# A minibinder on the helical face of an anti-anti-sigma factor

The surface this binder covers belongs to an anti-anti-sigma factor from Lentzea. It combines nonpolar helical patches with neighboring loops that carry acidic and aromatic side chains. The binder, 73 residues long, meets it with two helices and a small sheet.

Target sequence: MRDGQSERLADCELTRADDRIAVTGEIDAANAGAIADRVCGALGGTVVVVDLRAVTFFSAAGVHVLRRIAAAARTSDTIVQVLCSSAVRHTARLCGVTELPGLVLDRSDRREPDPTGDREAPS

Starting binder: SEYEEILESVIEILEENGFDVTPYPFPFPSRKEAKERLKKLEKKEDPDIVAVGVNVQEEGKSLAYYARRRKAA

Computed backbone of the complex, before any changes:
Amino acid sequence: MRDGQSERLADCELTRADDRIAVTGEIDAANAGAIADRVCGALGGTVVVVDLRAVTFFSAAGVHVLRRIAAAARTSDTIVQVLCSSAVRHTARLCGVTELPGLVLDRSDRREPDPTGDREAPS
Amino acid sequence: SEYEEILESVIEILEENGFDVTPYPFPFPSRKEAKERLKKLEKKEDPDIVAVGVNVQEEGKSLAYYARRRKAA
Repeated sequence: MRDGQSERLADCELTRADDRIAVTGEIDAANAGAIADRVCGALGGTVVVVDLRAVTFFSAAGVHVLRRIAAAARTSDTIVQVLCSSAVRHTARLCGVTELPGLVLDRSDRREPDPTGDREAPS
Repeated sequence: SEYEEILESVIEILEENGFDVTPYPFPFPSRKEAKERLKKLEKKEDPDIVAVGVNVQEEGKSLAYYARRRKAA
């Protein structure tokens, strides 16, 4: 998988690099299936991190993505780390999916202070 | 369609997990507008609200669905 490869899936962009897949934008039913397909297809390779920190909208359809990734992780005998934005954490907590076997959501008492990228950068 | 199947599955899961899923009372002219309303609802309303999804109808209008956690009866 090439670094920086990106793909537009309706209202989000999915970027693949090394051991992670990052999603920027909006996750809803229009792209949930496609996102899950891409992530699950990559689990047989090197991907162990799904970065959703730049997801600004995460409908309950995103729960479908998390469940599919968890199932695929279990089948592949691996654990996938999911890094969450506040939008993702909100929905995951309310829908009771923060404890899916195969996923580690955020474990993010260890927040990466990526320098300024998420709060005060206007662009 | 896969889109509709995902939305229906999510609605069932939410209702089984203590949410009432409600369509917004009118359709929106576009998916973008429906999503913007859902974003506002989540941010400005009760922390127990979850945006569920947007279903696009044949005439191009968009139904927005949200869920609210049921209060203990």

Every structure and outcome here is computed, with binding judged from models of the complex rather than measured. Each mutant is compared with the parent sequence, the best design up to that point. Edited residues always belong to the binder.

## The second strand and second helix

How does aspartate in place of Gly53 rate for binding?

Result: beneficial, by prediction, and it becomes the parent sequence. In the second strand, glycine only grazes the target's Ser59. Aspartate hydrogen bonds to that serine and to the target's Ala29 backbone, which probably outweighs the cost of sitting near the target's negative Asp28.

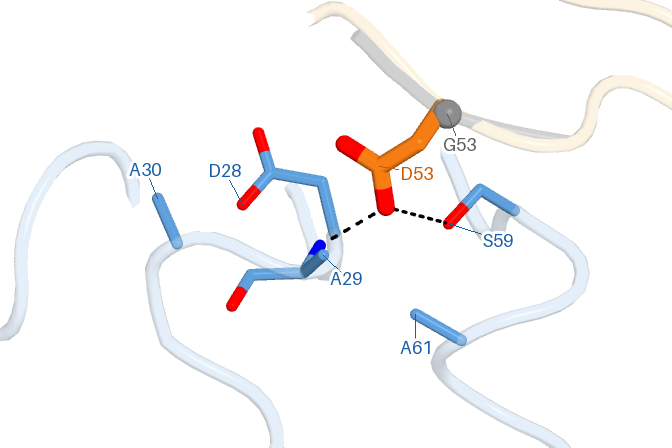
Aspartate in place of Gly53 near the target's Asp28, Ala29 and Ser59, with the old residue gray, the new one orange and target residues blue. Each close-up shows one of several predicted models, with close polar atoms joined by dashes; only those that persist from model to model count as bonds in the text.

What is the impact of aspartate in place of Glu2, glutamine in place of Lys39 and lysine in place of Arg69?

Result: strongly negative in the prediction, which finds no reliable docking. In the parent sequence, Lys39 forms a salt bridge with the target's Glu26, and Arg69 hydrogen bonds to the target's Leu94 backbone. Neutral glutamine cannot form that bridge, but any of the three edits could contribute.

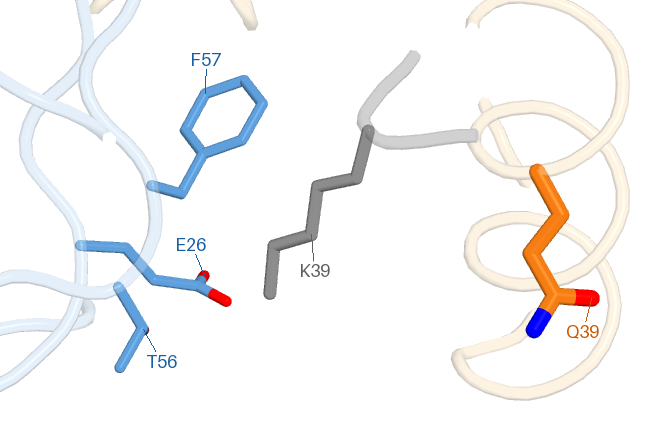
Glutamine in place of Lys39, overlaid on the parent pose near the target's Glu26, Thr56 and Phe57.

Does arginine in place of Lys39 improve the fit?

Result: yes, predicted binding improves, and the edit is kept. Both residues reach from the second helix to pair with the target's Glu26 and lie against its Phe57. Arginine's broad, flat tip may suit these partners better, and the binder's Ile6 and Val50 also gain packing.

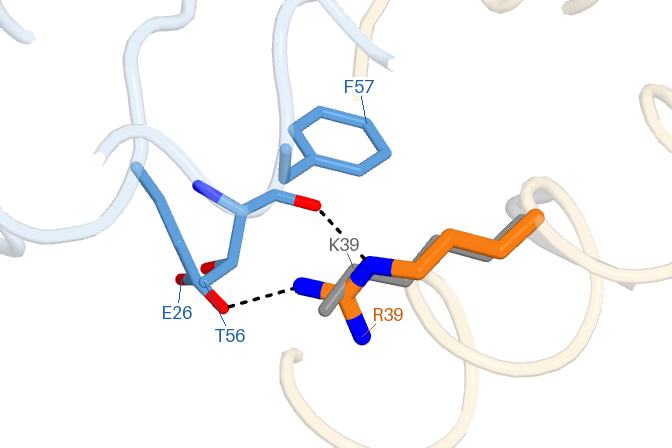
Arginine in place of Lys39, beside the target's Glu26, Thr56 and Phe57.

## The first helix and the strand beside it

Is glycine in place of Val10 an upgrade?

Result: no, a predicted downgrade. Valine rests on the target's Ala60, which glycine hardly reaches. The binder's Val50 also loses Ala60, and Arg69 loses its hydrogen bond. In this parent sequence, new contacts elsewhere apparently fail to compensate.

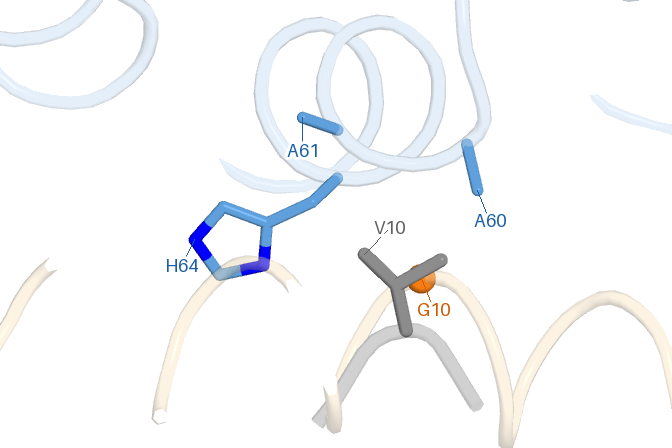
Glycine in place of Val10, facing the target's Ala60, Ala61 and His64.

What should we expect from histidine in place of Tyr3 and asparagine in place of Ala51?

Result: much weaker predicted binding. Histidine still covers the target's Ala29 and Ala30, while asparagine retains the contacts with its Phe57 and Ser59 and the backbone bond to Ala60. Contacts alone do not explain the drop, though both edits make packing positions more polar.

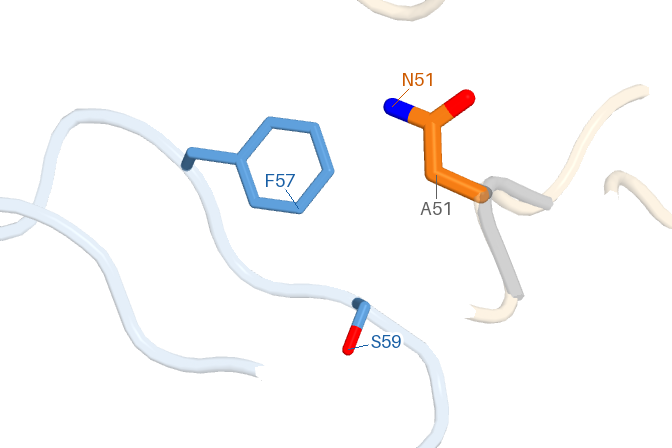
Asparagine in place of Ala51, next to the target's Phe57 and Ser59.

How does histidine in place of Tyr3 rate when paired with glycine in place of Val10?

Result: harmful, by prediction. Histidine keeps tyrosine's partners, and glycine again gives up most contact with the target's Ala60. The binder's Ser9 gains a hydrogen bond to the target's His64, yet the mutant still trails. Glycine alone also loses, so histidine's share is unclear.

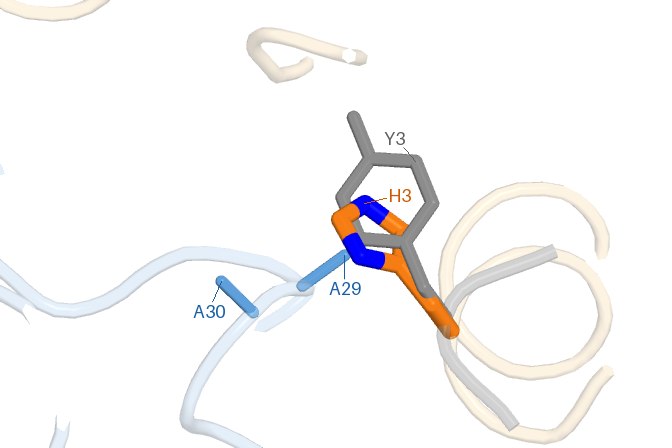
Histidine in place of Tyr3, over the target's Ala29 and Ala30.

What is the impact of glutamate in place of Leu38, isoleucine in place of Arg39 and arginine in place of Ala51?

Result: severely negative, with no dependable complex predicted. All three original residues touch the target's Phe57. The edits bring two charges to that nonpolar ring and remove the charge that pairs with the target's Glu26. Each is a plausible problem, and their effects cannot be separated.

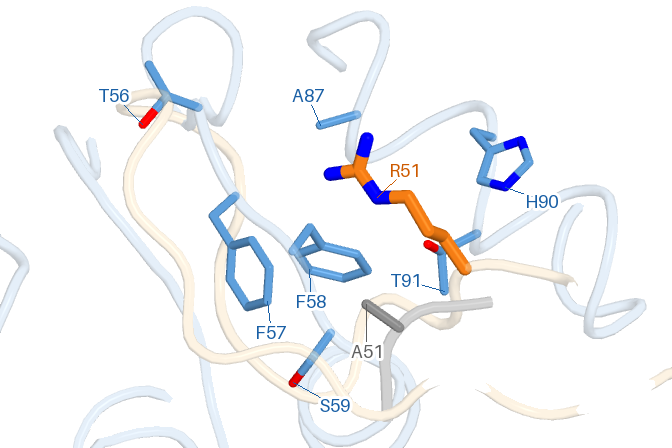
Arginine in place of Ala51, overlaid on the parent pose near the target's Phe57, Ser59 and Thr91.

Do valine in place of Ile6 and glycine in place of Asp46 improve complementarity?

Result: no, modelled binding worsens. Isoleucine spans the target's Ala29, Ala32 and His64, whereas the shorter valine reaches only His64. Loop position 46 merely brushes the target's His90 either way. Lost packing is the more visible explanation, although glycine may also loosen the loop.

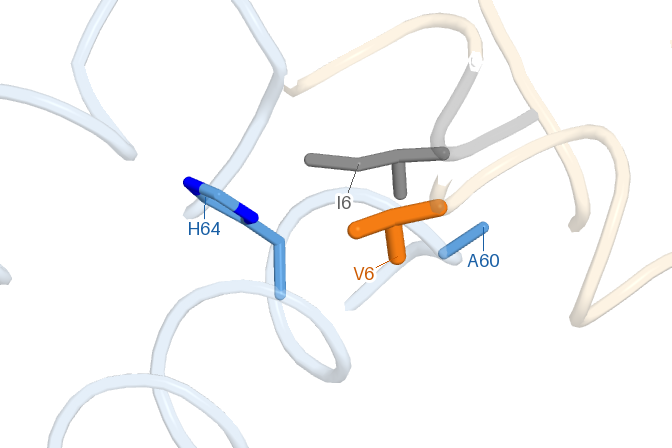
Valine in place of Ile6 near the target's Ala60 and His64, with the old binder overlaid on the new pose.

## The second helix and the sheet

Is methionine in place of Lys35 an upgrade?

Result: no, a large predicted downgrade, leaving no trustworthy pose. From the second helix, lysine forms salt bridges with three target acids, Asp11, Glu26 and Asp28, and lies against Phe57. Methionine has similar length but no charge, suggesting that charge is what this pocket needs.

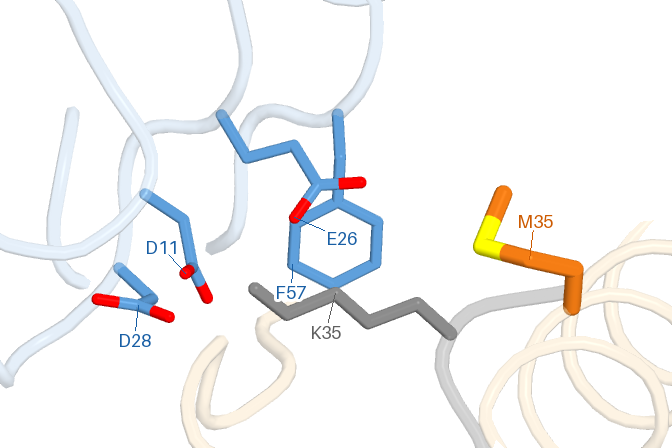
Methionine in place of Lys35, overlaid on the parent pose among the target's Asp11, Glu26, Asp28 and Phe57.

What is the expected effect of alanine in place of Val50?

Result: it is expected to diminish binding. Valine projects from the second strand onto the target's Ala60, Thr91 and Leu94. Alanine only skims the target's His90 and Leu94, probably leaving this mostly nonpolar patch underfilled.

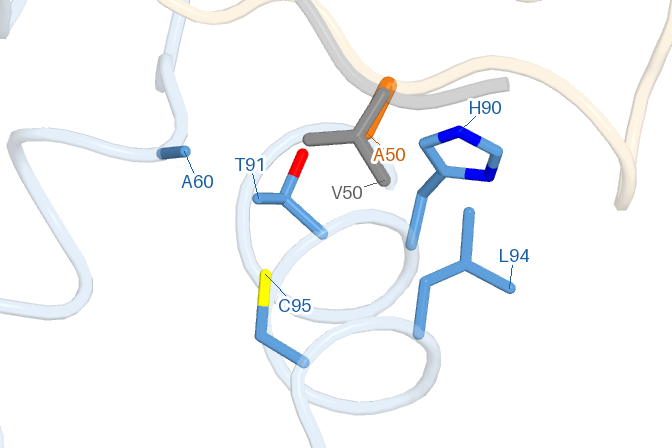
Alanine in place of Val50, near the target's Ala60, His90, Thr91 and Leu94.

How do methionine in place of Phe19 and tryptophan in place of Ala51 rate?

Result: harmful in the model. Methionine still meets the target's Leu94, and tryptophan keeps alanine's partners without adding any. Next door, the binder's Val52 loses its backbone hydrogen bond to the target's Ser59. Crowding by tryptophan is one possibility, but neither edit is tested alone.

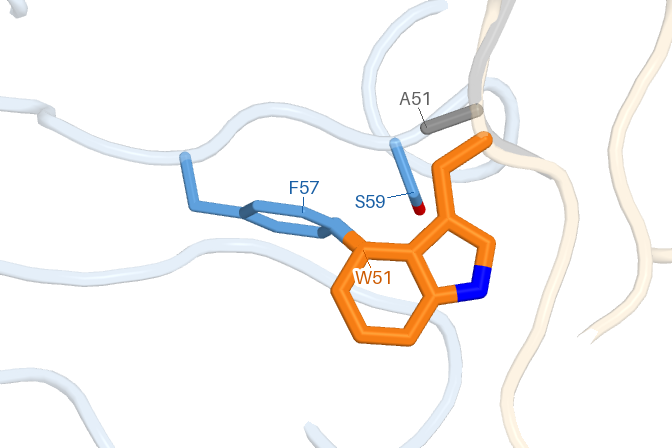
Tryptophan in place of Ala51, beside the target's Phe57 and Ser59.

How would you describe the impact of phenylalanine in place of Lys35?

Result: sharply negative, by prediction, and the binder finds no convincing placement. A ring could in principle stack with the target's Phe57, but it cannot replace lysine's three salt bridges. As with methionine, the missing positive charge is the likely cause.

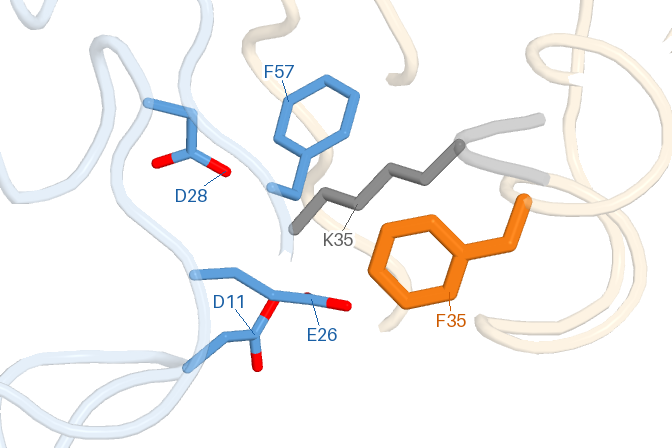
Phenylalanine in place of Lys35, overlaid on the parent pose among the target's Asp11, Glu26, Asp28 and Phe57.

## The N-terminus and the interface rim

Does leucine in place of Glu2 improve the fit?

Result: no, predicted binding is far worse. Glutamate sits near the target's like-charged Asp37, and leucine removes that repulsion without finding a lasting partner. The binder's Ile6, Val50 and Arg69 each lose a contact, but the local change does not explain so large a setback.

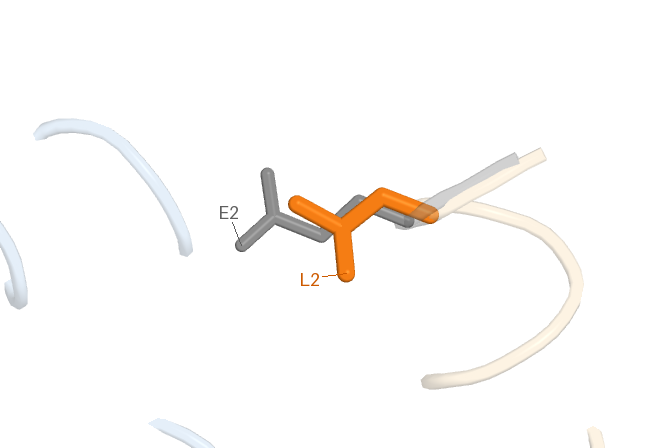
Leucine in place of Glu2, with the old binder overlaid on the new pose and no target residue near enough to draw.

Are arginine in place of Glu42 and aspartate in place of Pro47 an upgrade?

Result: no, a predicted downgrade. Arginine rests on the target's His90 just as glutamate does. Aspartate trades proline's faint contact with the target's Leu94 for a salt bridge to its Arg93. Meanwhile the binder's Ile6, Val50 and Asp53 lose packing, which may outweigh the new bridge.

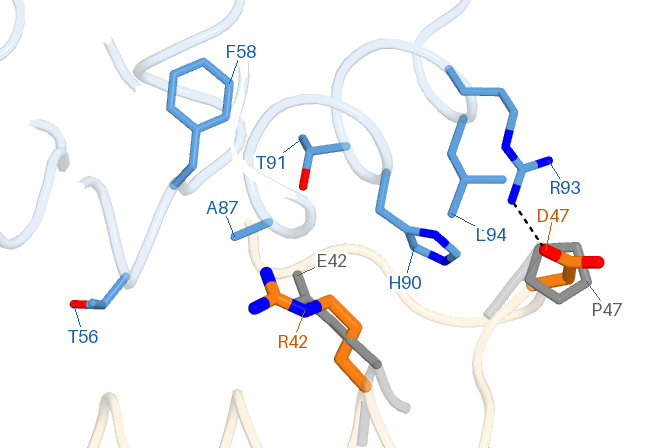
Arginine in place of Glu42 and aspartate in place of Pro47, near the target's His90, Arg93 and Leu94.

What is the expected effect of tyrosine in place of Arg39?

Result: it is expected to weaken binding greatly. Arginine's salt bridge to the target's Glu26 and its packing on Phe57 both vanish, leaving tyrosine just brushing the target's Thr56. A long, flexible, positive side chain seems to suit this spot better than a rigid ring.

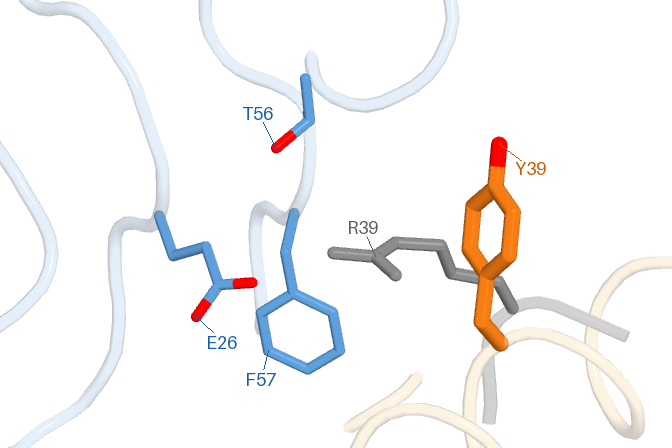
Tyrosine in place of Arg39, near the target's Glu26, Thr56 and Phe57.

How do arginine in place of Glu2, glutamate in place of Phe26 and lysine in place of Arg31 rate?

Result: beneficial, by prediction, and all three carry forward. Arginine turns repulsion from the target's Asp37 into a salt bridge and hydrogen bonds to its Gly33 backbone, despite approaching its positive Arg68. Binder position 26 has no steady target partner either way, and Lys31 preserves the bridge to the target's Asp11. The charge reversal is an appealing explanation, but it is not isolated.

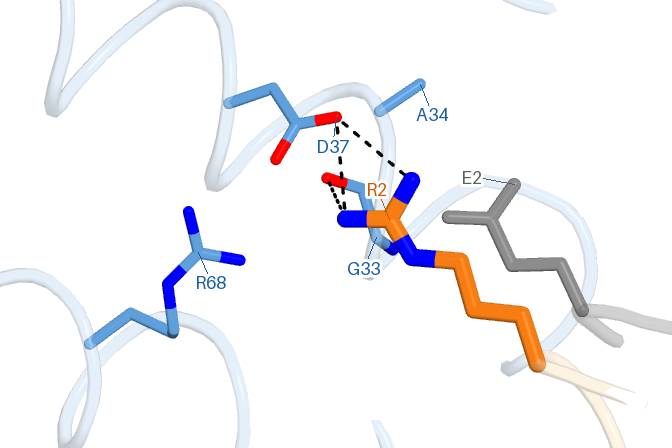
Arginine in place of Glu2, near the target's Gly33, Asp37 and Arg68.

What is the impact of threonine in place of Arg2 together with glycine in place of Val10?

Result: positive in the prediction, giving a new parent sequence. Threonine gives up all of arginine's contacts, and glycine scarcely reaches the target's Ala60. However, the binder's Ile6 gains the target's Ala32, and Ile13 gains its Val63. The binder's Arg39 leaves the target's Glu26 and Phe57 for a hydrogen bond to Ser86. The interface seems to resettle, and since Gly10 appears in two earlier losing mutants, its value probably depends on context.

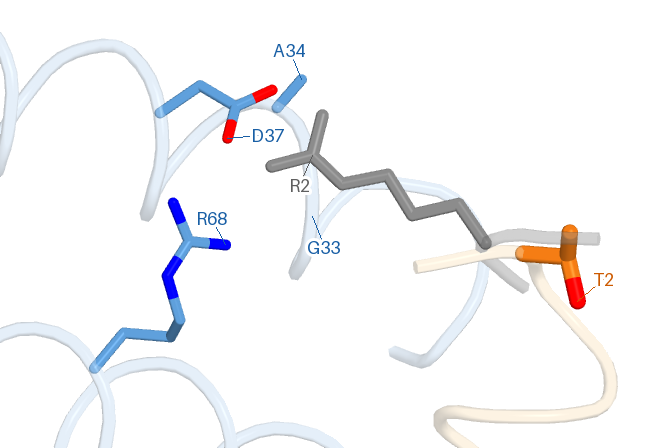
Threonine in place of Arg2, with the target's Gly33, Asp37 and Arg68.

Does histidine in place of Tyr3, on its own, improve complementarity?

Result: no, modelled binding worsens considerably. Histidine still touches the target's Ala29 and Ala30, but the pose shifts. The binder's Arg39 returns to the target's Glu26, abandoning Ser86 and Ala87, and its Asp46 comes off the target's His90. Tyrosine's larger ring may help seat the first helix, which fits both earlier histidine mutants.

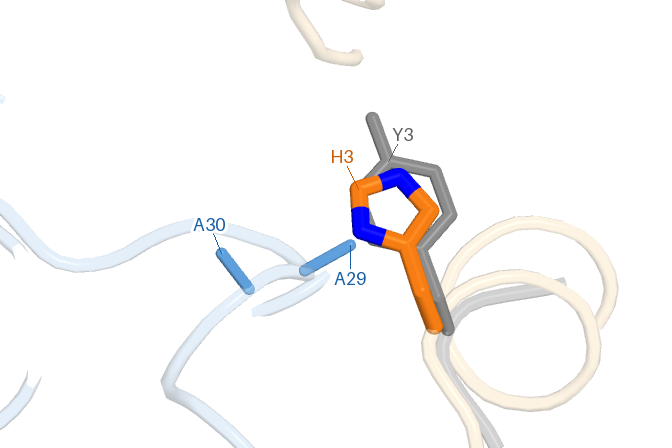
Histidine in place of Tyr3, against the target's Ala29 and Ala30.

## The whole interface

The best design carries Thr2, Gly10, Glu26, Lys31, Arg39 and Asp53. Its predicted binding is far better than that of the starting binder, and its interface is modelled with confidence.

Final binder: STYEEILESGIEILEENGFDVTPYPEPFPSKKEAKERLRKLEKKEDPDIVAVDVNVQEEGKSLAYYARRRKAA

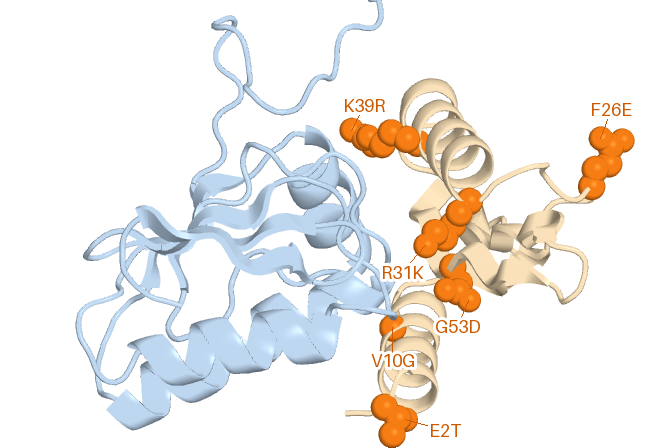
The final complex, with the target pale blue, the binder pale orange and side chains that differ from the start as orange spheres.

What does this target want? The predictions favor positive charge at its acidic cluster, with the binder's Lys35 reaching the target's Asp11, Glu26 and Asp28, and Lys31 also pairing with Asp11. Arginine is preferred at binder position 39, although its partner varies. Aspartate beats glycine at position 53, even though it is not among the final model's main contacts.

They also favor well-sized packing residues: the binder's Tyr3 over the target's Ala29 and Ala30, Ile6 against Ala32 and His64, and Val50 against Thr91 and Leu94. The binder's Leu38 and Ala51 meet the target's Phe57, with Ala51 also making a backbone hydrogen bond to Ala60.

The predictions argue against uncharged residues at binder position 35, tyrosine at 39, histidine at 3, alanine at 50 and leucine at 2. Larger residues at 51 never help, though they appear only in combinations. Threonine at 2 and glycine at 10 are favored as a pair, so neither should be assumed to help alone.